# Changing a minibinder against AK3, variant by variant

The surface the binder covers is a patchwork of helices, loops and short stretches of strand, with charged and nonpolar side chains close together. It belongs to mitochondrial GTP:AMP phosphotransferase AK3 from perching birds (Passeriformes). Every structure and binding call here is predicted, and none is measured.

Target sequence: MVVSPLLRAVIMGPPGSGKGTVSARIIKHFGVKHLSSGDLLRDNMQKKTEVGILAKSYIDQGRLIPDDIMTQLMLTELKGLDQYNWLLDGFPRTVAQAEALDKECHVDTVIDLDVPFETIKCRLTARWIHPASGRVYNLEFSPPKVQGIDDITGEPLVQRDDDKPETVSRRLQAYDAQTKPVLEYYREKGLLKSFSGTETNKIWPHIYAFLQTKLPDVSQKNAATPR

Starting binder, 81 residues: RSREDFYELLLRIFLKFYYDDDDDDAYEKAQRYLRDSEGKLSPELTRFAREFLRRLALLSSGDFEEAFRIFSSFKKRYFEQ

Predicted starting complex, target first:
């Protein structure tokens, strides 16, 4: 007997949607291989693959890595994972990339985190950091003991430029413009599964229940069931 | 030795910060990676890596060329002397 069904999933969501938390839970509970473009770039540069050498040359020249090189990187890596369940993060970002992915792999589902942009704006603008230590605070769910002050050193907290309200608005607008065509592409193919809400802990049980319909053998892999 | 480890640390921080920008976890992951690497680096390299991440954390994403200048400056100071 051949074990046919594999889960080959894409996760999509704007900055601040909780995508990282959801991805970590999917990996923990279902044992999928997580594929992120930053990690794959680093690994290929370290291994000195053809794509890694090319990408490194752009970085060494102070230039952005072209989108077609990023696409080549992702697709080359996926060729070696035909026997794995995987979760793809940060790719595809365009319809052209989604079409290129379809040529290499069968995507089983696309998990879309549909968090209202106002919730994301509040969440991102509430994030503050202590630069010297790297400690991260959130005024809404992990606040410092004293407003504006690092709990350990007493030094001031700062807000990243990317978390300032006007910058967050631009990031969300760019995401919406870039991602909406990709969501429509996958919706038309019947692969898009959107999960709406404002809190990751309330969204997660629905994602978990959905993924259990796709991976009926997951209960045999030491994954914990949400309660 | 520690020079190659330091380059890999800077590169990983940079790539996670600017090319793996998928839920703002990149900053926290870069900080965790730096903390996990501190025992493997000299105090001088640790100071450089902290300053590098501090400079990146205060830039807007629109200042990508400035981030590359910072990265290149650190690379030149430490690897091309």
């Amino acid at each position: 007997m051949v074990v046919s069904p594999l889960l080959r999933a894409v996760i999509m969501g704007p900055p601040g949607s909780g995508k990282g938390t959801v991805s970590a839970r999917i990996i923990k509970h279902f044992g999928v291989k997580h594929l992120s473009s930053g990690d794959l770039l680093r690994d290929n540069m370290q291994k000195k693959t053809e794509v890694g050498i090319l990408a490194k040359s752009y970085i060494d020249q102070g230039r952005l890595i072209p989108d077609d090189i990023m696409t080549q990187l992702m697709l080359t890596e996926l060729k070696g994972l035909d026997q794995y369940n995987w979760l793809l993060d940060g790719f595809p970002r365009t319809v052209a990339q989604a079409e290129a992915l379809d040529k290499e792999c069968h995507v089983d589902t696309v998990i879309d985190l549909d968090v209202p942009f106002e919730t994301i704006k509040c969440r991102l603008t509430a994030r503050w950091i202590h630069p010297a230590s790297g400690r991260v605070y959130n005024l809404e769910f992990s606040p410092p003991k004293v407003q504006g002050i690092d709990d350990i050193t007493g030094e001031p907290l700062v807000q990243r430029d990317d978390d300032k309200p006007e910058t967050v608005s631009r990031r969300l607008q760019a995401y919406d413009a870039q991602t909406k065509p990709v969501l429509e592409y996958y919706r038309e193919k019947g692969l898009l599964k959107s999960f709406s809400g404002t809190e990751t802990n309330k969204i997660w049980p629905h994602i978990y229940a959905f993924l259990q319909t796709k991976l009926p053998d997951v209960s045999q892999k030491n994954a914990a069931t949400p309660r | 030795r520690s020079r190659e480890d330091f380059y890999e640390l800077l590169l990983r921080i940079f790539l996670k910060f600017y090319y793996d920008d998928d839920d703002d976890d990149a900053y926290e992951k870069a900080q965790r990676y730096l903390r996990d690497s501190e025992g493997k680096l000299s105090p001088e390299l640790t100071r450089f890596a902290r300053e590098f991440l501090r400079r990146l954390a205060l830039l807007s994403s629109g200042d990508f060329e400035e981030a590359f200048r910072i990265f290149s400056s650190f690379k030149k100071r430490y690897f091309e002397q």

A script picks the changes, all of them in the binder, and each variant is built on the best design so far and compared with it. The starting design has no reliably modelled placement on the target.

## 1. Y19M + A57I + S60E + S61D

Looking at Y19M + A57I + S60E + S61D, the predicted binding verdict is unfavorable. The changes replace an aromatic ring in helix 1, enlarge a side chain in helix 3 and add acids to the following loop. Neither this variant nor its parent settles into a trustworthy pose, so contacts cannot explain the drop. The starting design stays.

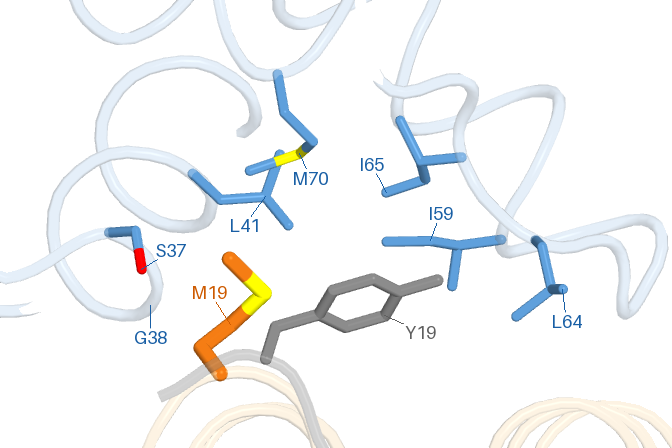
Y19M near target S37, L41, I65 and M70, with the old side chain gray, the new one orange and the target's residues blue. Dashes in these pictures mark polar contacts in a single prediction; the text goes by what most predictions agree on, which may be fewer bonds.

## 2. Y18A + S61E + F64Y + F68V

Once Y18A + S61E + F64Y + F68V is introduced, the predicted interaction strengthens. A defined pose now appears. In helix 4, binder Y64 rests against target L64 and R93, and binder V68 against target G62, R63 and L64. Binder A18 hydrogen-bonds through its backbone to target R93, while binder E61 lies along target A174, Y175 and Q178.

Removing bulky rings at binder positions 18 and 68 may let the helices approach the target, though no single change can take the credit. All four are carried forward.

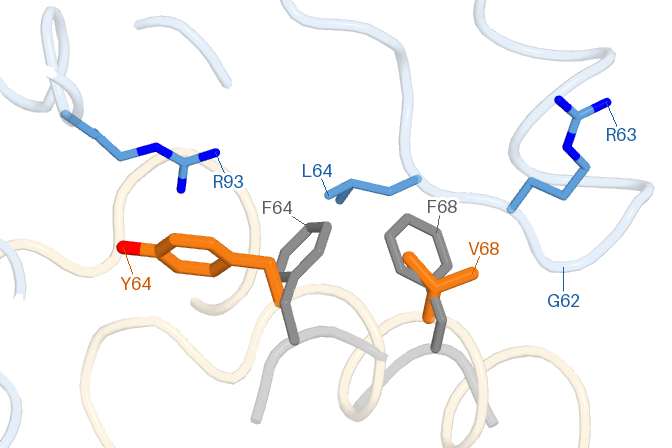
F68V and F64Y beside target G62, R63, L64 and R93, with the old binder laid onto the new pose.

## 3. F14Y + Y19F + D23Y + Y27R

For F14Y + Y19F + D23Y + Y27R, predicted affinity is about flat. Binder Y19 had nestled among target S37, L41, L64, I65 and M70, hydrogen-bonding to the I65 backbone. Phenylalanine lacks the hydroxyl and loses that bond, but still meets target L41, I65 and M70.

Binder position 14 loses touch with target I59, and position 23 gives up a faint contact with target P15. Binder R27 forms a salt bridge with target D162, though it also sits near the positive target R171. Gains and losses may cancel. The variant is set aside.

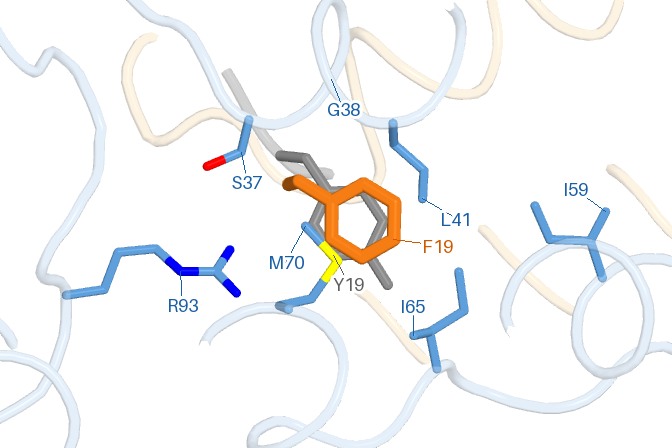
Y19F among target L41, I65, M70 and R93.

## 4. R12D

Looking at R12D, the computed verdict is neutral. Binder R12, in helix 1, lies against target R42, positive next to positive. Aspartate keeps the contact and removes that repulsion, but forms no salt bridge, and binder K16 now comes near the same arginine. One repulsion may simply replace another. R12 stays.

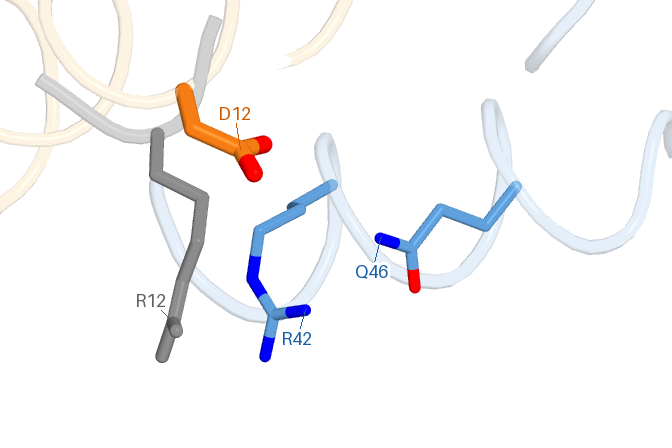
R12D beside target R42 and Q46.

## 5. D22E

Once D22E is introduced, the modelled interaction remains about the same. Binder D22, in the acidic loop after helix 1, touches target K19. The longer glutamate instead meets target D89, another acid, and binder A18 and D20 each lose a hydrogen bond. These shifts look unhelpful, yet the prediction tolerates them. The change is not kept.

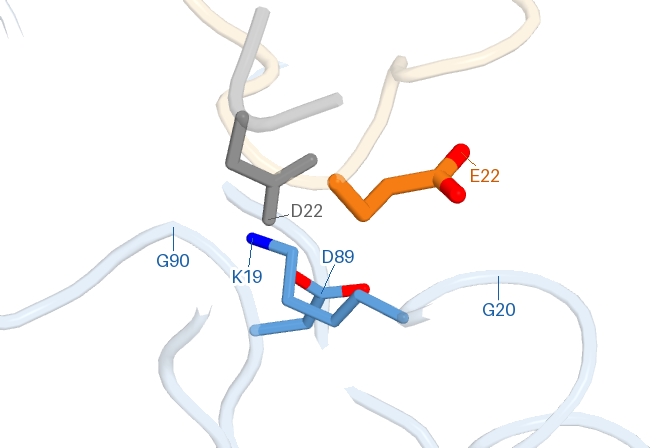
D22E near target K19, G20, D89 and G90.

## 6. A18Q + Y19V + L58W + Y64Q

With A18Q + Y19V + L58W + Y64Q, predicted affinity goes down. The pose shifts. Binder V19 touches target S37 and G38 but no longer reaches the nonpolar cluster of L41, L64, I65 and M70. Binder Q18 and Q64 only graze target L64, and the earlier contacts of both positions with target R93 are gone. Binder W58 meets target V158, whereas leucine had engaged target D161 and R170.

The poorer cover of the nonpolar cluster is a plausible cause, but the changes cannot be separated. None is kept.

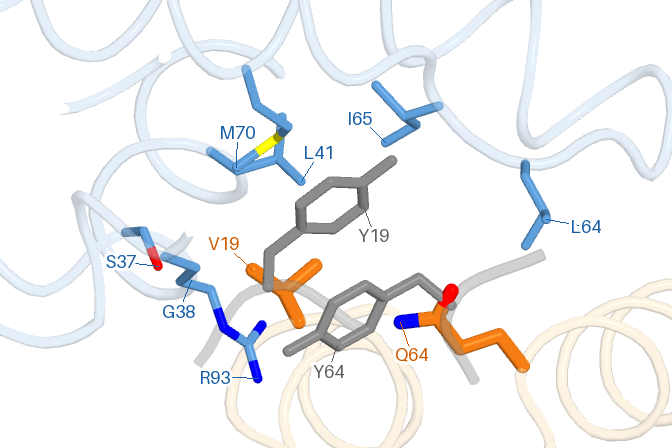
Y19V and Y64Q near target L41, L64, I65, M70 and R93.

## 7. L15F

Looking at L15F, the predicted verdict is neutral. Binder L15, in helix 1, sits against target L41 and R42. Phenylalanine extends that contact to target G38, M45 and I59. Elsewhere, binder D24 loses its salt bridge with target R127, and binder A18 its hydrogen bond to target R93. The site evidently has room for a ring, but the wider contact brings no net gain. Leucine stays.

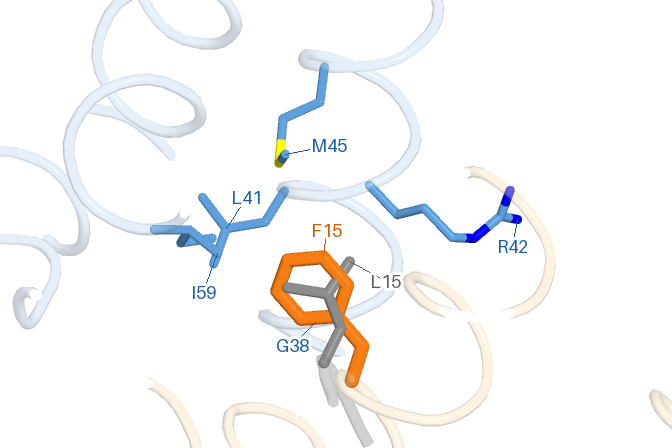
L15F against target G38, L41, R42, M45 and I59.

## 8. Y27R

Once Y27R is introduced alone, the predicted interaction strengthens. Binder Y27, in helix 2, lay against target I129 and R160. Arginine keeps only the R160 contact, and that pairing of positive charges does not explain the gain.

The pose shifts, however. Binder S60 now touches target D162, while binder E61 gains a backbone hydrogen bond to D162 and a salt bridge with target R171. The benefit may come from this reseating, despite binder L58 leaving target D161 and R170. The companion changes in variant 3 may have masked it. Y27R is carried forward.

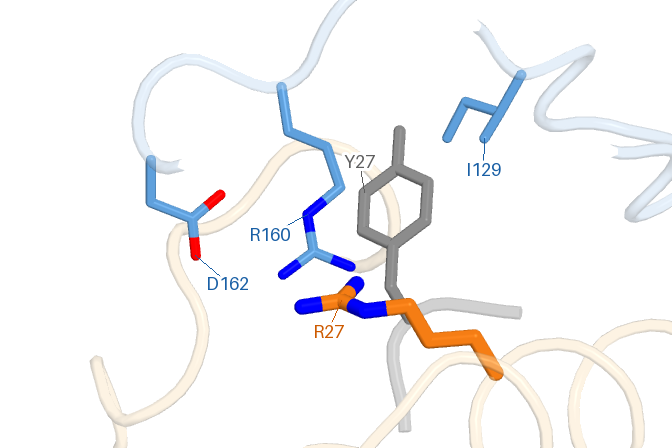
Y27R near target I129, R160 and D162.

## 9. Y7F + L58F

For Y7F + L58F, predicted affinity falls sharply. The model can no longer place the binder with confidence. Binder Y7, in helix 1, had only brushed target K56 and D60, while binder L58, in helix 3, sat against target P131 and V158.

Both variants with an aromatic residue at position 58 fare worse, which hints that a ring fits poorly there. Neither isolates it, and the lost hydroxyl at position 7 could also matter. Both changes are dropped.

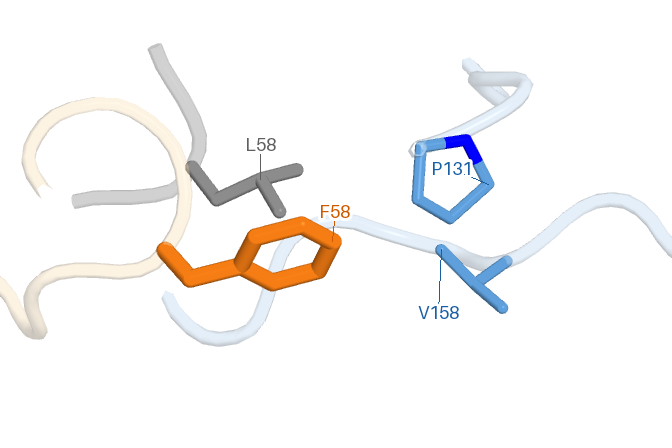
L58F near target P131 and V158.

## 10. L15K + Q31E

Looking at L15K + Q31E, the predicted verdict is strongly unfavorable. Binder K15 gains a salt bridge with target D39, but loses leucine's contact with target L41 and brings a positive charge next to target R42. Binder K16 loses its own bridge to D39, so that pairing merely changes hands. In helix 2, binder position 31 leaves target S133 and only grazes G134.

A charge at a position that suits leucine and phenylalanine is a likely problem, though Q31E may contribute. Neither change is kept.

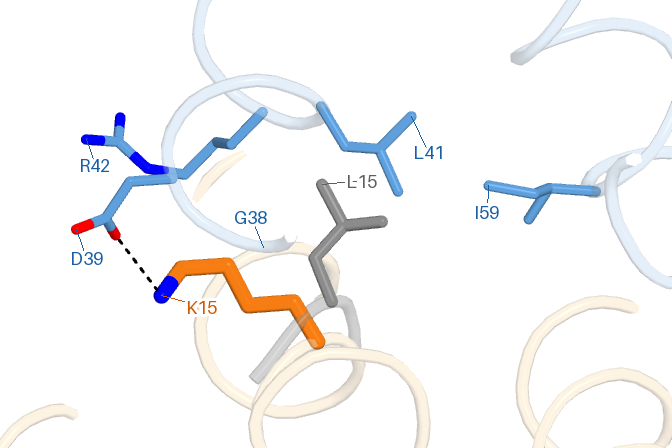
L15K beside target G38, D39, L41 and R42.

## 11. A57S

Once A57S is introduced, the modelled interaction strengthens. Binder A57, in helix 3, made only glancing contact with target I129, P131 and R160. Serine settles against P131, with no new hydrogen bond evident. A slightly larger, polar side chain may fit this edge better, although the contacts explain the gain only weakly. A57S joins the best design so far.

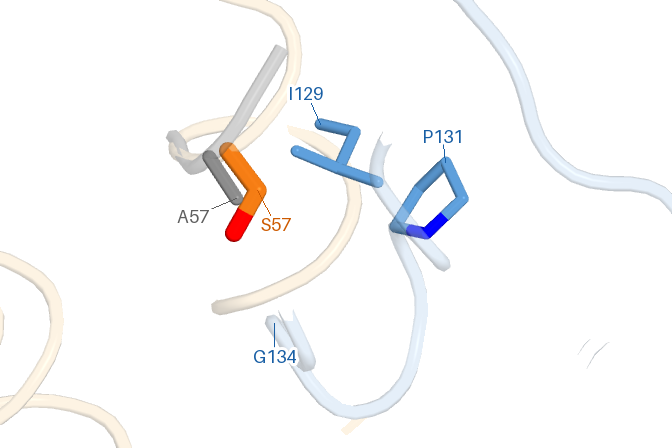
A57S near target I129, P131 and G134.

## 12. R54S

With R54S, predicted affinity goes down. Binder R54, in helix 3, spans target P131 and A132, whereas serine reaches only P131. Binder D21 and D22 gain salt bridges with target K19 and R160, respectively, but D21 also nears the acidic target D89. The long arginine probably supplies useful cover over the target loop, and it stays.

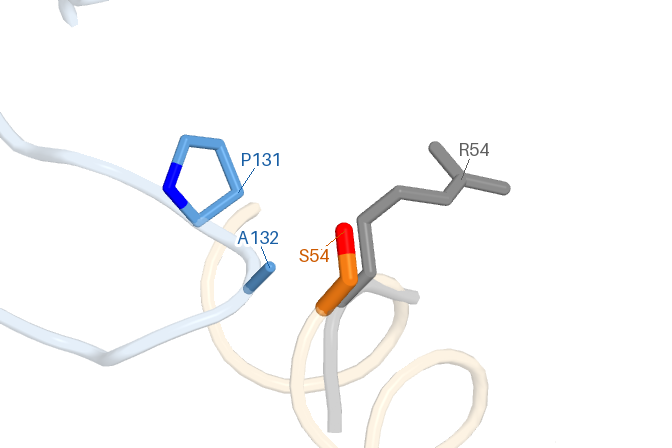
R54S beside target P131 and A132.

## 13. R27E + L59A

Looking at R27E + L59A, the computed verdict is strongly unfavorable. Binder E27 turns the repulsion with target R160 into a salt bridge, while binder A59 loses leucine's light contact with target R160 and D162. The pose shifts, and binder D20 loses a hydrogen bond to the target S37 backbone.

As in variant 8, the local charge pairing points the opposite way from the outcome. Position 27 may matter more for how the whole binder sits, though L59A could also be responsible. The pair is dropped.

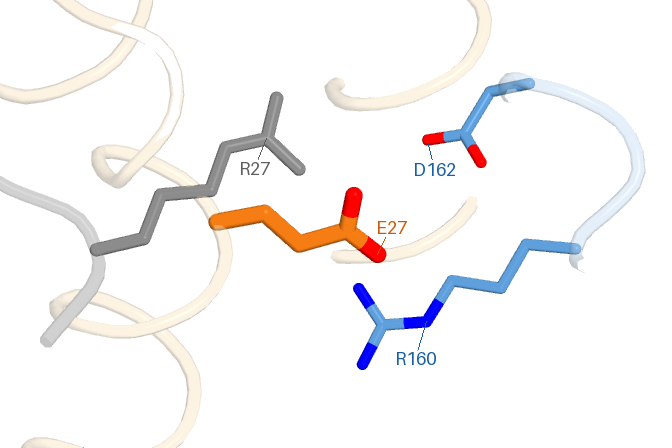
R27E near target R160 and D162.

## 14. F14V

Once F14V is introduced, the predicted interaction holds about level. Binder F14 leans on target I59, and the shorter valine makes no lasting contact. In the shifted pose, binder Y7 gains a hydrogen bond to target D60, while binder K75 loses its salt bridge with that residue. Together with variant 3, this suggests that the ring's contact is dispensable. F14 stays, since nothing is gained.

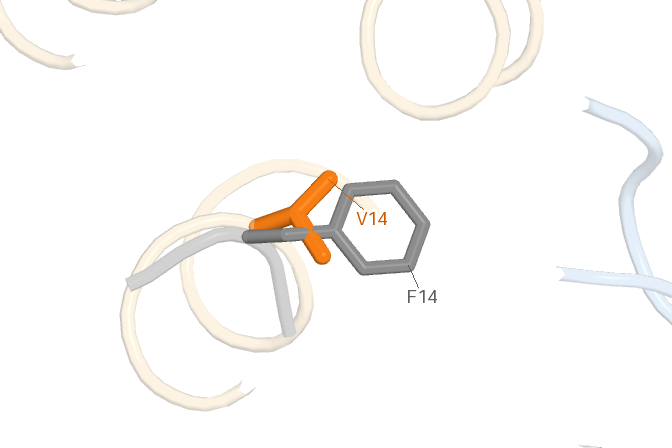
F14V with the old binder laid onto the new pose and no target residue close enough to be drawn.

## 15. L15I + D63E

For L15I + D63E, predicted affinity goes up. Binder I15 keeps leucine's contacts with target G38, L41 and R42 and adds M45. Binder position 63, in a loop, has no stable target contact before or after. As the pose shifts, binder L11 meets target I59, binder Y7 hydrogen-bonds to target D60, and binder A18 regains its bond to target R93.

Isoleucine's branched shape may seat helix 1 better. Reaching M45 is unlikely to be the whole reason, since phenylalanine does so without a gain, and an indirect effect of D63E remains possible. Both changes are carried forward.

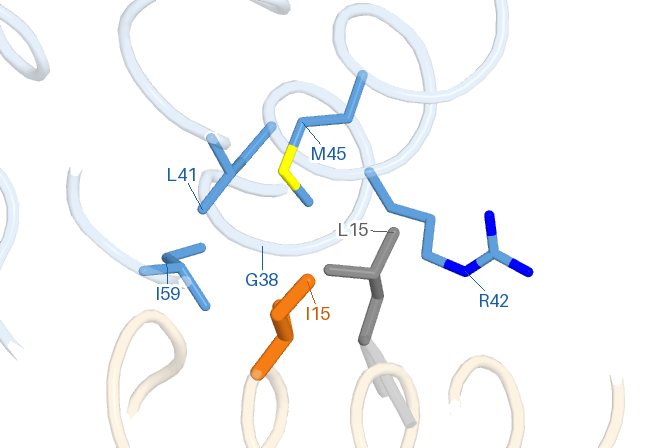
L15I against target G38, L41, R42 and M45.

## 16. R12D + S72A

Looking at R12D + S72A, the predicted verdict is unfavorable. This time binder D12 does form a salt bridge with target R42. However, binder K16 loses its bridge to target D39 and moves near R42, and binder D20 loses its hydrogen bond to target S36. Position 72, in helix 4, skims target G62 as either serine or alanine.

R12D alone was neutral in an earlier design, so the drop could reflect S72A or the altered surroundings. Neither change is kept.

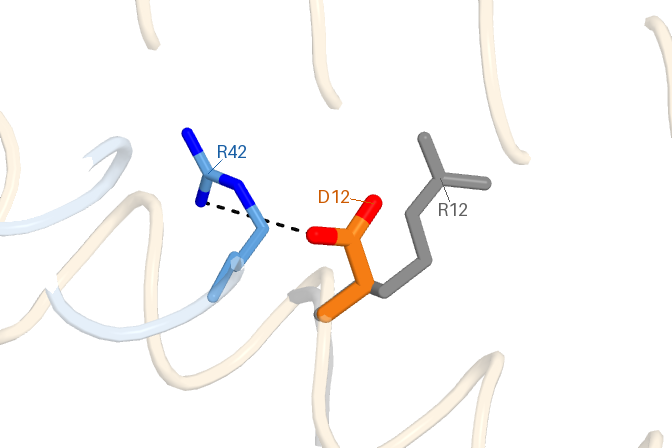
R12D beside target R42.

## What this target wants from a binder

The best design overall is variant 15. It carries L15I + Y18A + Y27R + A57S + S61E + D63E + F64Y + F68V, has a confidently modelled interface, and is predicted to bind far better than the start.

Final binder: RSREDFYELLLRIFIKFAYDDDDDDAREKAQRYLRDSEGKLSPELTRFAREFLRRLSLLSEGEYEEAVRIFSSFKKRYFEQ

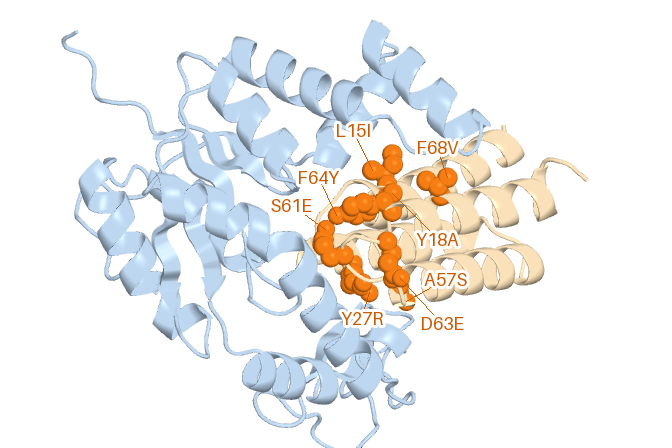
The whole final complex, with the target pale blue, the binder pale orange and the side chains that differ from the start as orange spheres.

The predictions favor a nonpolar face on binder helix 1, with L11 and I15 covering target L41, M45 and I59 between them. An aromatic residue at binder position 19 reaches target L64, I65 and M70, and tyrosine adds a hydrogen bond to the I65 backbone. Small residues at binder positions 18 and 68, together with Y64, suit the surface around target L64 and R93, although they are only tested as part of a group.

Charged contacts surround this core in the final model. Binder E8 pairs with target R42, and binder K16 and K29 with target D39. The binder's acidic run from D21 to D24 engages target K19, R127 and R171. Single changes support arginine at binder positions 27 and 54 and serine at 57. In the final pose, R27 and S57 meet target D162, and R54 pairs with target D161.

The predictions argue against shortening binder R54. Less certainly, because the changes come in combinations, they disfavor lysine at binder position 15, a nonaromatic residue at 19, glutamate at 27 and a ring at 58. They also give little reason to chase individual salt bridges, since those made by binder K15, E27 and D12 all appear in variants predicted to bind less well.